The binder, an 81-residue helical minibinder, covered an acidic surface on a DUF6630 domain-containing protein from Micrococcales. Aspartates and glutamates lined the helices and loops there, around strands bearing a tyrosine and a few neutral side chains.

Target sequence: MHEQWMRLCALLEDDPEVAPAVRRALEGSAGADPWEALIDALDEADALAYVQREDTGCELSEALARLPGAKRCGADLEVVADAWGDLTAAIGVADGLFAPHGLRLLHLPEDSEAVPLVLVPVERTEEIVALATRLGHGARPFG

Starting binder: MTRREFIEVLRIILRYVRRVGGDPRLIELILRLIELFEAGGESLRRQARFIRHLFLRVEARYGFNSREIRDAYRDFRRRTR

In silico complex, binder last:
Amino acid sequence: MHEQWMRLCALLEDDPEVAPAVRRALEGSAGADPWEALIDALDEADALAYVQREDTGCELSEALARLPGAKRCGADLEVVADAWGDLTAAIGVADGLFAPHGLRLLHLPEDSEAVPLVLVPVERTEEIVALATRLGHGARPFG
Amino acid sequence: MTRREFIEVLRIILRYVRRVGGDPRLIELILRLIELFEAGGESLRRQARFIRHLFLRVEARYGFNSREIRDAYRDFRRRTR
């Protein structure tokens, strides 16, 4: 159980503070849900794009611009800002933009109106989804 | 920080966004967040996350061009992390 959570943390983000935050939640020291602790830790690492369901390409591009992976790959986020349609459509445009760089977006659902997104290497996606499912959560690619 | 204090931060952000002539859609979001927090259904951790990203959006679009908004952001960050 703990090892599956630690593996999931390692797949999602390289920042060394993510795993300890989730471990503290698992041990019950804060009484926190480990999934919520994971999302919080990703956010503190600046690895979380956090948008609202009603947002569009403009808001999505702003959120993606802060991500280390997006900065490193140098993808032209103006393409996302100019995307037509709703949030789902804008995420599809963003995935297309990141694909040549070996990256994709995953939705880490929480019980809220927000849409937490992470940017991960494509080769890690299947294992992330499988681990999240085993741990009771439905991380998924858009598309 | 408490739910009441988070709502006060939202009101500070709302005043600032209105003063700078900000996007009506953002104003509507802030108003919905105030209602959501008053209803009590969101954990304190999630409330802080909503506010953090609201500050980030306001800074990116309008900058922090008043002492009130700069102080609110600084105090919020100190007290939540």

Most contacts came from the binder's third helix, which lay across target D43 and Y50. All structures and binding outcomes here were computed, not measured.

## Design 1: position 53

The first change was H to Y at position 53, in the third helix. The histidine had hydrogen-bonded to target D43 and packed against D43 and Y50. After this change, the binder was predicted to bind far more loosely. No reliable pose emerged; tyrosine may have been too long for the space.

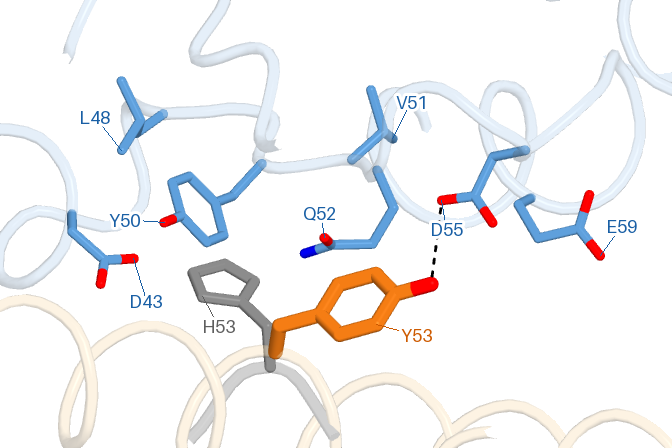
H to Y at position 53 near target D43 and Y50, with the old side chain gray, the new one orange and target residues blue. Dashes in these pictures mark polar contacts in a single prediction; only those that persist from model to model count as bonds in the text.

## Design 2: position 81

Next came R to K at position 81, the binder's tail, where arginine only grazed target E44. With lysine in place, predicted binding about equaled that of the starting design. Lysine formed a salt bridge with E44, perhaps too peripheral to matter, and was not kept.

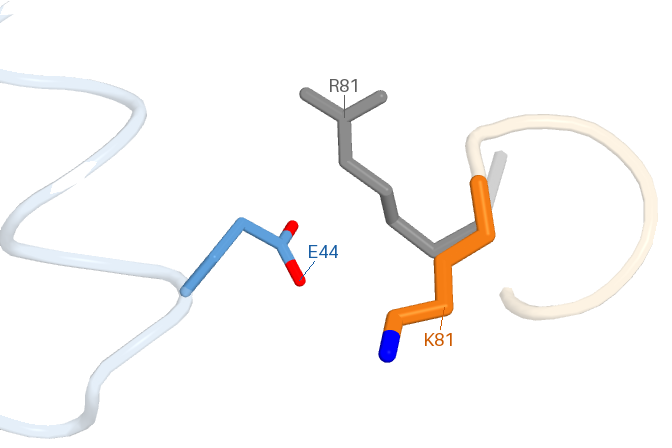
R to K at position 81, beside target E44.

## Design 3: positions 46 and 71

This design paired R to E at position 46 with D to R at position 71. Binder R46, in the third helix, had made salt bridges with target E36 and E110 and a hydrogen bond to the D111 backbone. D71, in the fourth helix, had no steady contact.

The variant was predicted to be a far worse binder than the start, and its placement was uncertain. Glutamate among acids would plausibly be repelled, though neither change was tested alone.

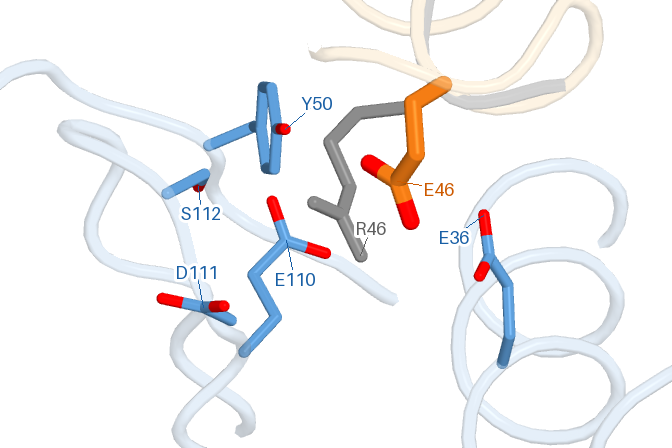
R to E at position 46, laid onto the earlier pose near target E36, E110 and D111.

## Design 4: position 53

The change H to I at position 53 replaced the histidine that met target D43 and Y50. With isoleucine, the binder fell far short of the start in prediction, and no dependable complex was modelled. Isoleucine's side chain cannot hydrogen-bond, so it may have left D43 without a partner.

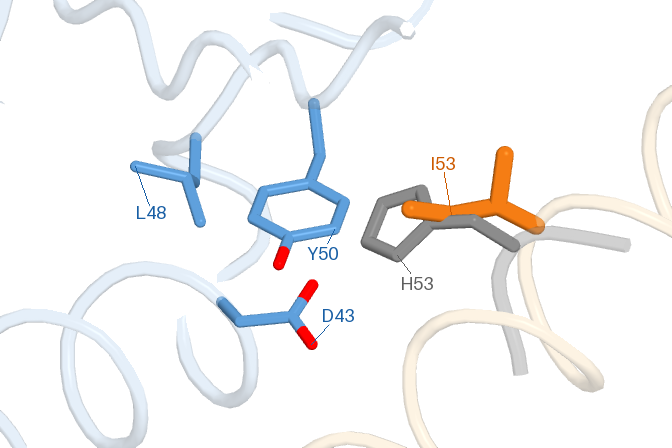
H to I at position 53, near target D43, L48 and Y50.

## Design 5: positions 53 and 81

Here H to L at position 53 came with R to N at position 81, altering the contacts with target D43 and Y50 and the light touch on E44. Afterwards, binding was expected to be much looser, with no settled pose. The earlier substitutions at 53 made leucine the likelier cause.

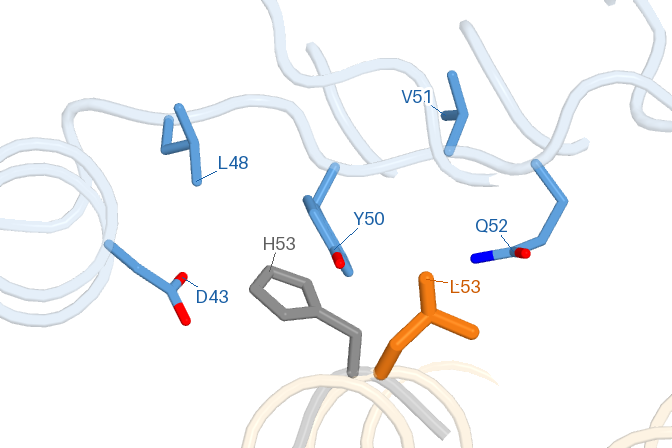
H to L at position 53, near target D43, Y50 and Q52.

## Design 6: positions 32 and 46

The changes were R to Q at position 32 and R to Q at position 46. Binder R32, in the second helix, had brushed target E54, while R46 bridged E36 and E110. With both glutamines, the target was predicted to be engaged far less well than by the start. The pose was unresolved. Lost charge at 46 may have mattered more, but the changes were not separated.

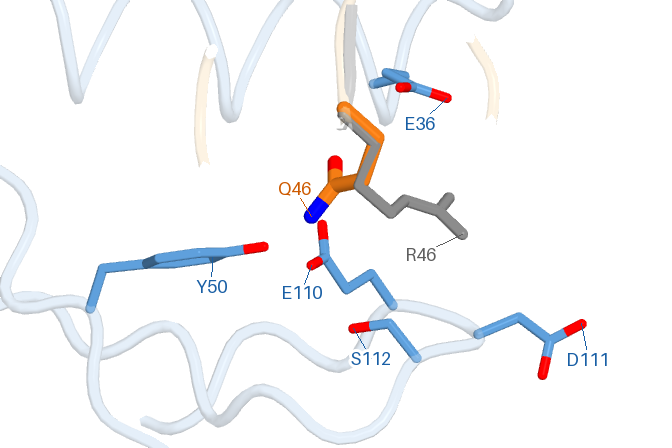
R to Q at position 46, laid onto the earlier pose near target E36 and E110.

## Design 7: positions 49 and 50

This design combined R to P at position 49 and F to L at position 50, both in the third helix. Binder R49 had lain against target I39, D43 and Y50 and formed salt bridges with D40 and E110. F50 had rested on target Y50 and A114.

The variant was a much poorer predicted binder than the start and could not be placed reliably. Proline removed a charge and could have distorted the helix; leucine's share was unknown.

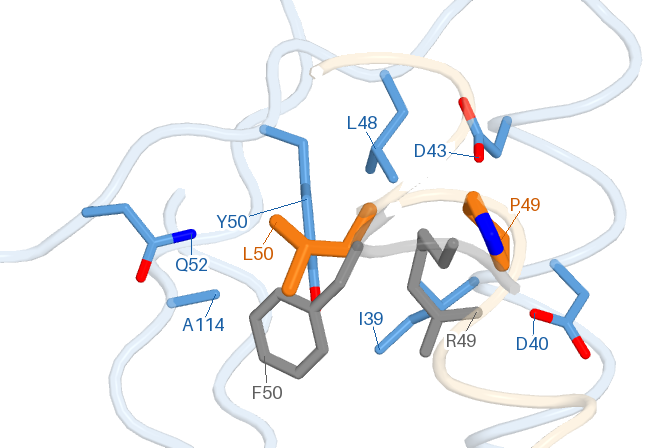
R to P at position 49 and F to L at position 50, laid onto the earlier pose near target D40, Y50 and A114.

## Design 8: position 49

A single change, R to V at position 49, replaced the arginine spanning target I39, D40, D43, Y50 and E110. The binder greatly underperformed the start in prediction. Valine touched only Y50, and the salt bridge to E36 passed from binder R46 to R45. Position 49 apparently needed reach and charge, with a long stem for packing and a tip for the acids.

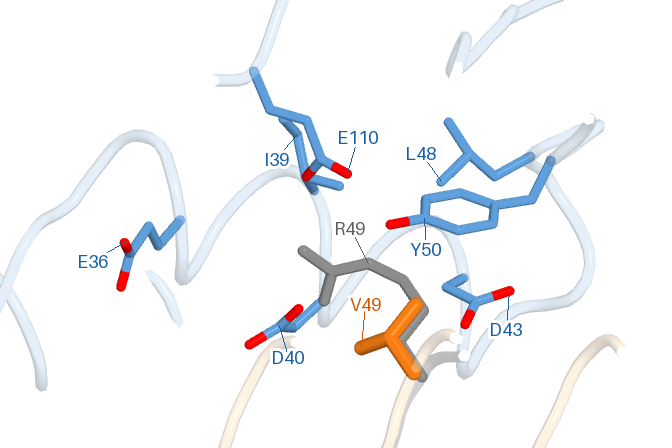
R to V at position 49, near target I39, D40, Y50 and E110.

## Design 9: positions 45 and 49

Next were R to N at position 45 and R to Y at position 49. Both arginines had paired with target D40, and R49 also with E110. After these changes, the binder likely bound far more loosely, and the model gave no trustworthy pose. Tyrosine offered bulk without charge, which may have been insufficient, although asparagine could also have contributed.

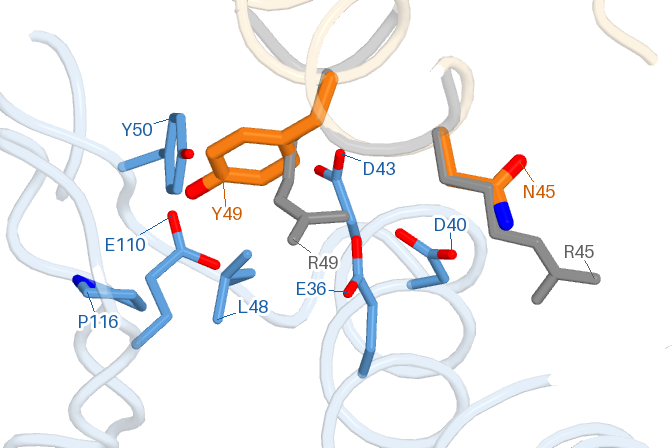
R to N at position 45 and R to Y at position 49, laid onto the earlier pose near target D40, Y50 and E110.

## Design 10: positions 45 and 52

This design joined R to Q at position 45 with R to K at position 52, both in the third helix. Binder R45 had formed a salt bridge with target D40, and R52 with D43 and D46. With these changes, the target was predicted to be engaged better than by the start.

Q45 packed against D40 and hydrogen-bonded to it. K52 lost D46 but kept the D43 salt bridge and added a hydrogen bond to that residue's backbone. The shorter side chains may have fitted more closely, though neither could be credited alone. Both were carried forward.

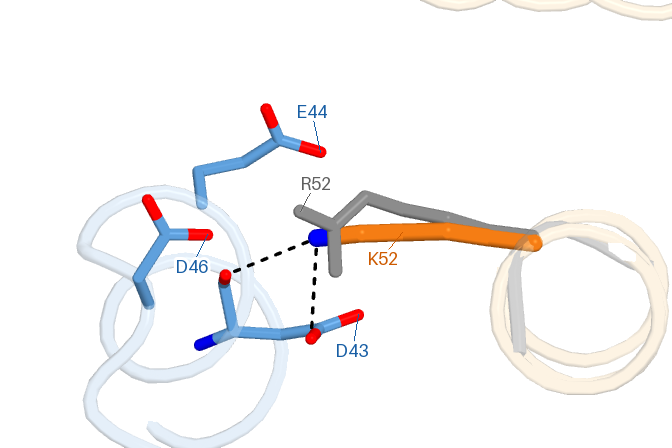
R to K at position 52, near target D43, E44 and D46.

## Design 11: position 50

The next change was F to R at position 50, where the ring had packed against target Y50, Q52 and A114. The variant was a better predicted binder than the best design so far, design 10.

Arginine gave up that packing and hydrogen-bonded to target S112, while binder R46 shifted its backbone hydrogen bond from D111 to E110. A long, positive side chain probably suited this acidic loop. R50 was carried forward.

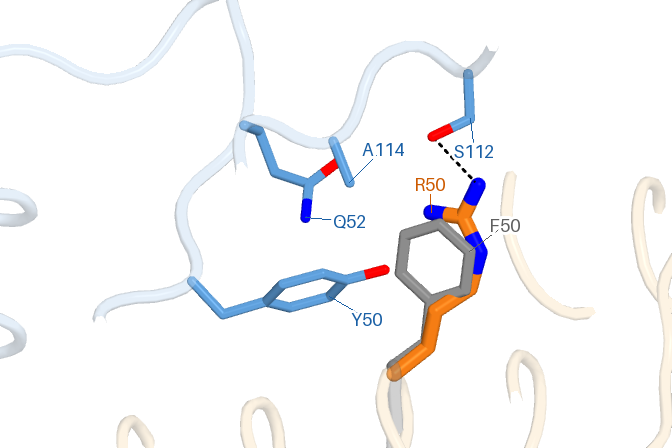
F to R at position 50, near target Y50, Q52, S112 and A114.

## Design 12: position 46

The change R to Y at position 46 replaced the arginine paired with target E36 and E110. With tyrosine, the binder underperformed design 11 in prediction. The ring packed along E36 and the loop from E110 to S112, hydrogen-bonding to E36 and the D111 backbone. However, the salt bridges vanished, as did binder R50's bond to S112. Broader packing apparently could not repay those losses.

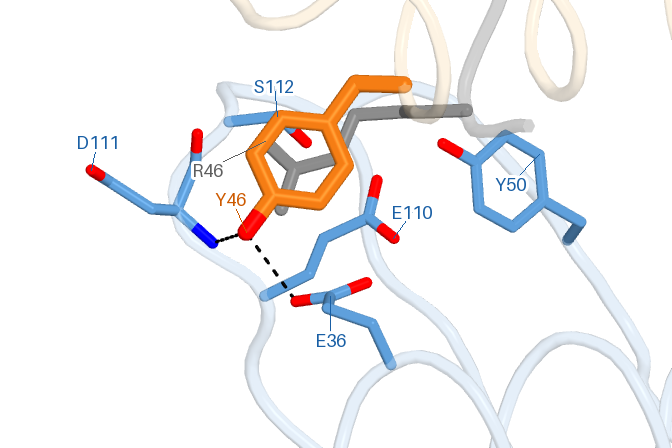
R to Y at position 46, near target E36, E110, D111 and S112.

## Design 13: positions 29 and 53

Here L to F at position 29 accompanied H to Q at position 53. Binder L29, in the second helix, had touched target Q52, and H53 had met D43 and Y50. After these changes, looser binding was predicted than for design 11.

F29 still touched Q52. Q53 kept the hydrogen bond to D43 and the Y50 contact, but no longer packed on D43. That surviving bond may explain why the drop was smaller than with other replacements at 53, though F29's effect was not isolated.

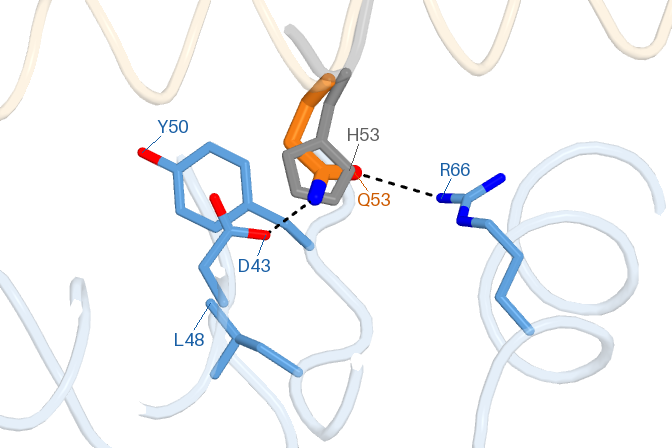
H to Q at position 53, near target D43, Y50 and R66.

## Design 14: position 66

The change S to D at position 66 fell in a binder loop with no steady target contact. With aspartate, the target was predicted to be engaged about as well as by design 11. The new residue also stayed clear, so its charge was probably too remote to matter. It was not kept.

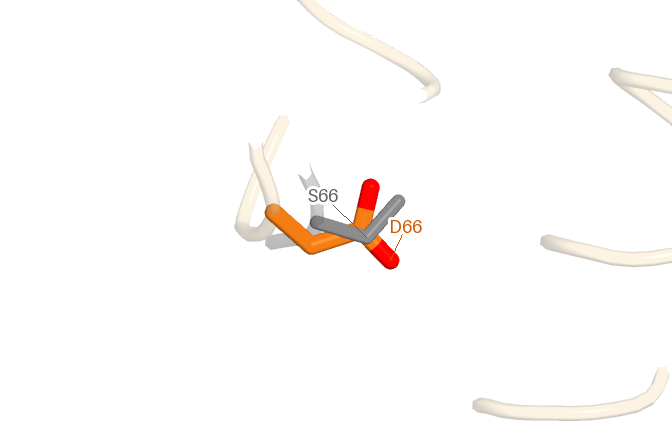
S to D at position 66, with no target residue close enough to draw.

## Design 15: position 50

Next, R to D at position 50 replaced the arginine bonded to target S112. The variant was a far worse predicted binder than design 11. Aspartate hydrogen-bonded to target Y50 instead, but probably suffered from bringing negative charge toward the acidic loop.

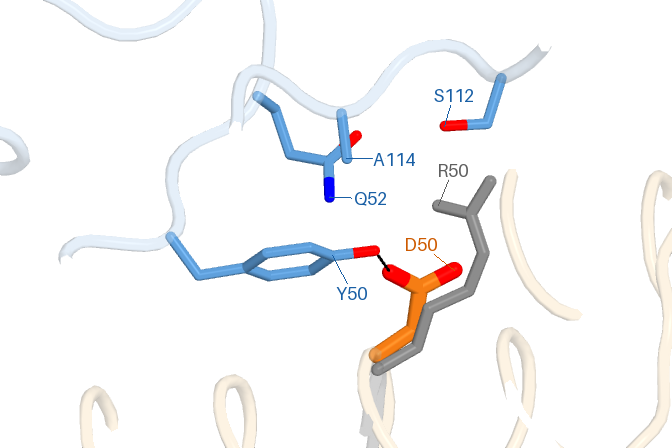
R to D at position 50, near target Y50 and S112.

## Design 16: position 53

The change H to P at position 53 replaced the histidine against target D43 and Y50. In prediction, the binder fell far below design 11. Proline touched only Y50, while binder R50 lost S112 and K52 stopped packing on D43. Besides removing a hydrogen bond, proline may have bent the helix.

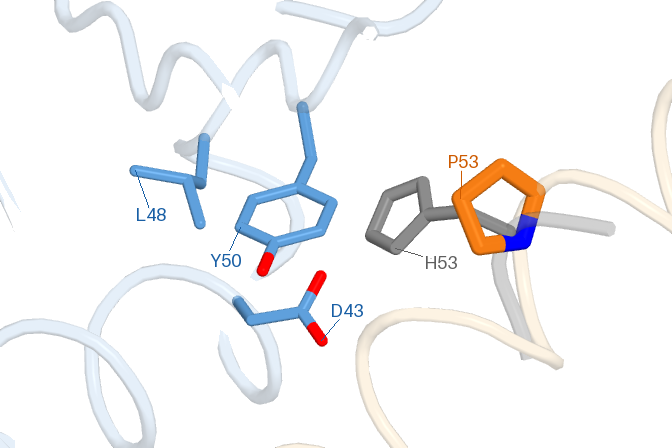
H to P at position 53, near target D43, L48 and Y50.

## Design 17: positions 46 and 50

This design paired R to E at position 46 with R to Y at position 50. The arginines had held target E36 and E110, and S112, respectively. After these changes, binding was expected to be far looser than for design 11, and no clear pose was found. Charge reversal at 46 was again a plausible cause, though tyrosine's part was unresolved.

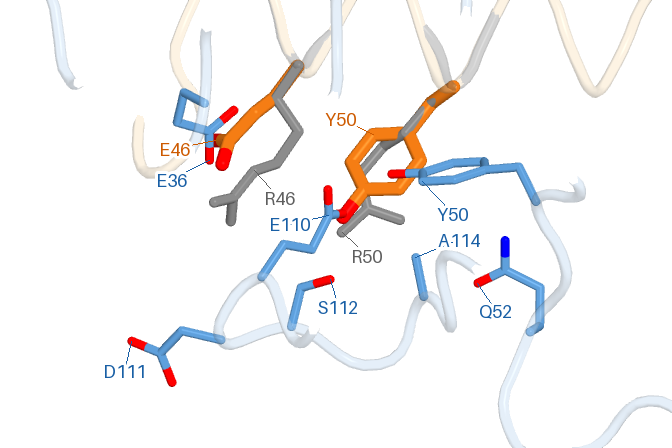
R to E at position 46 and R to Y at position 50, laid onto the earlier pose near target E36, E110 and S112.

## What the predictions favored

The best overall was design 11, carrying Q45, R50 and K52. It was predicted to bind far better than the start, with a confidently modelled interface.

Final binder: MTRREFIEVLRIILRYVRRVGGDPRLIELILRLIELFEAGGESLQRQARRIKHLFLRVEARYGFNSREIRDAYRDFRRRTR

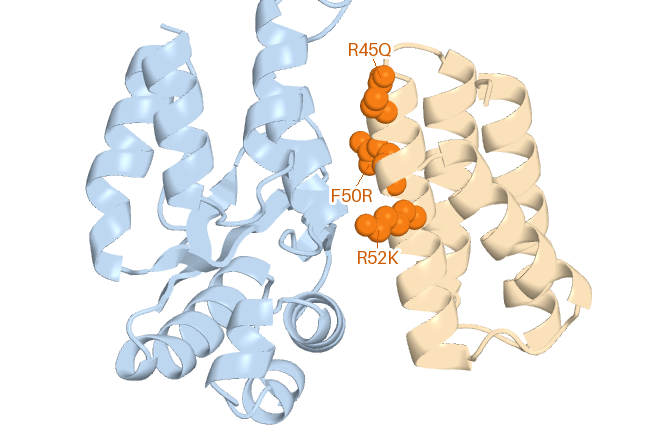
The final complex, with the target pale blue, the binder pale orange and side chains that differ from the start as orange spheres.

The predictions favored a third helix presenting long, positive side chains: binder R46 toward target E36 and E110, R49 toward E36, D40 and E110, and R50 toward S112. At 53 they favored histidine, which combined a hydrogen bond to D43 with packing on D43 and Y50. Glutamine at 45 and lysine at 52 were favored as a pair. Binder R25, R32, R57 and R61 added salt bridges to the acids from E54 to E62, though none was tested alone.

The predictions argued against acids at 46 or 50, uncharged residues at 46 or 49, replacing H53, and proline in this helix. The changes tried alone at the outlying positions 66 and 81 made little predicted difference.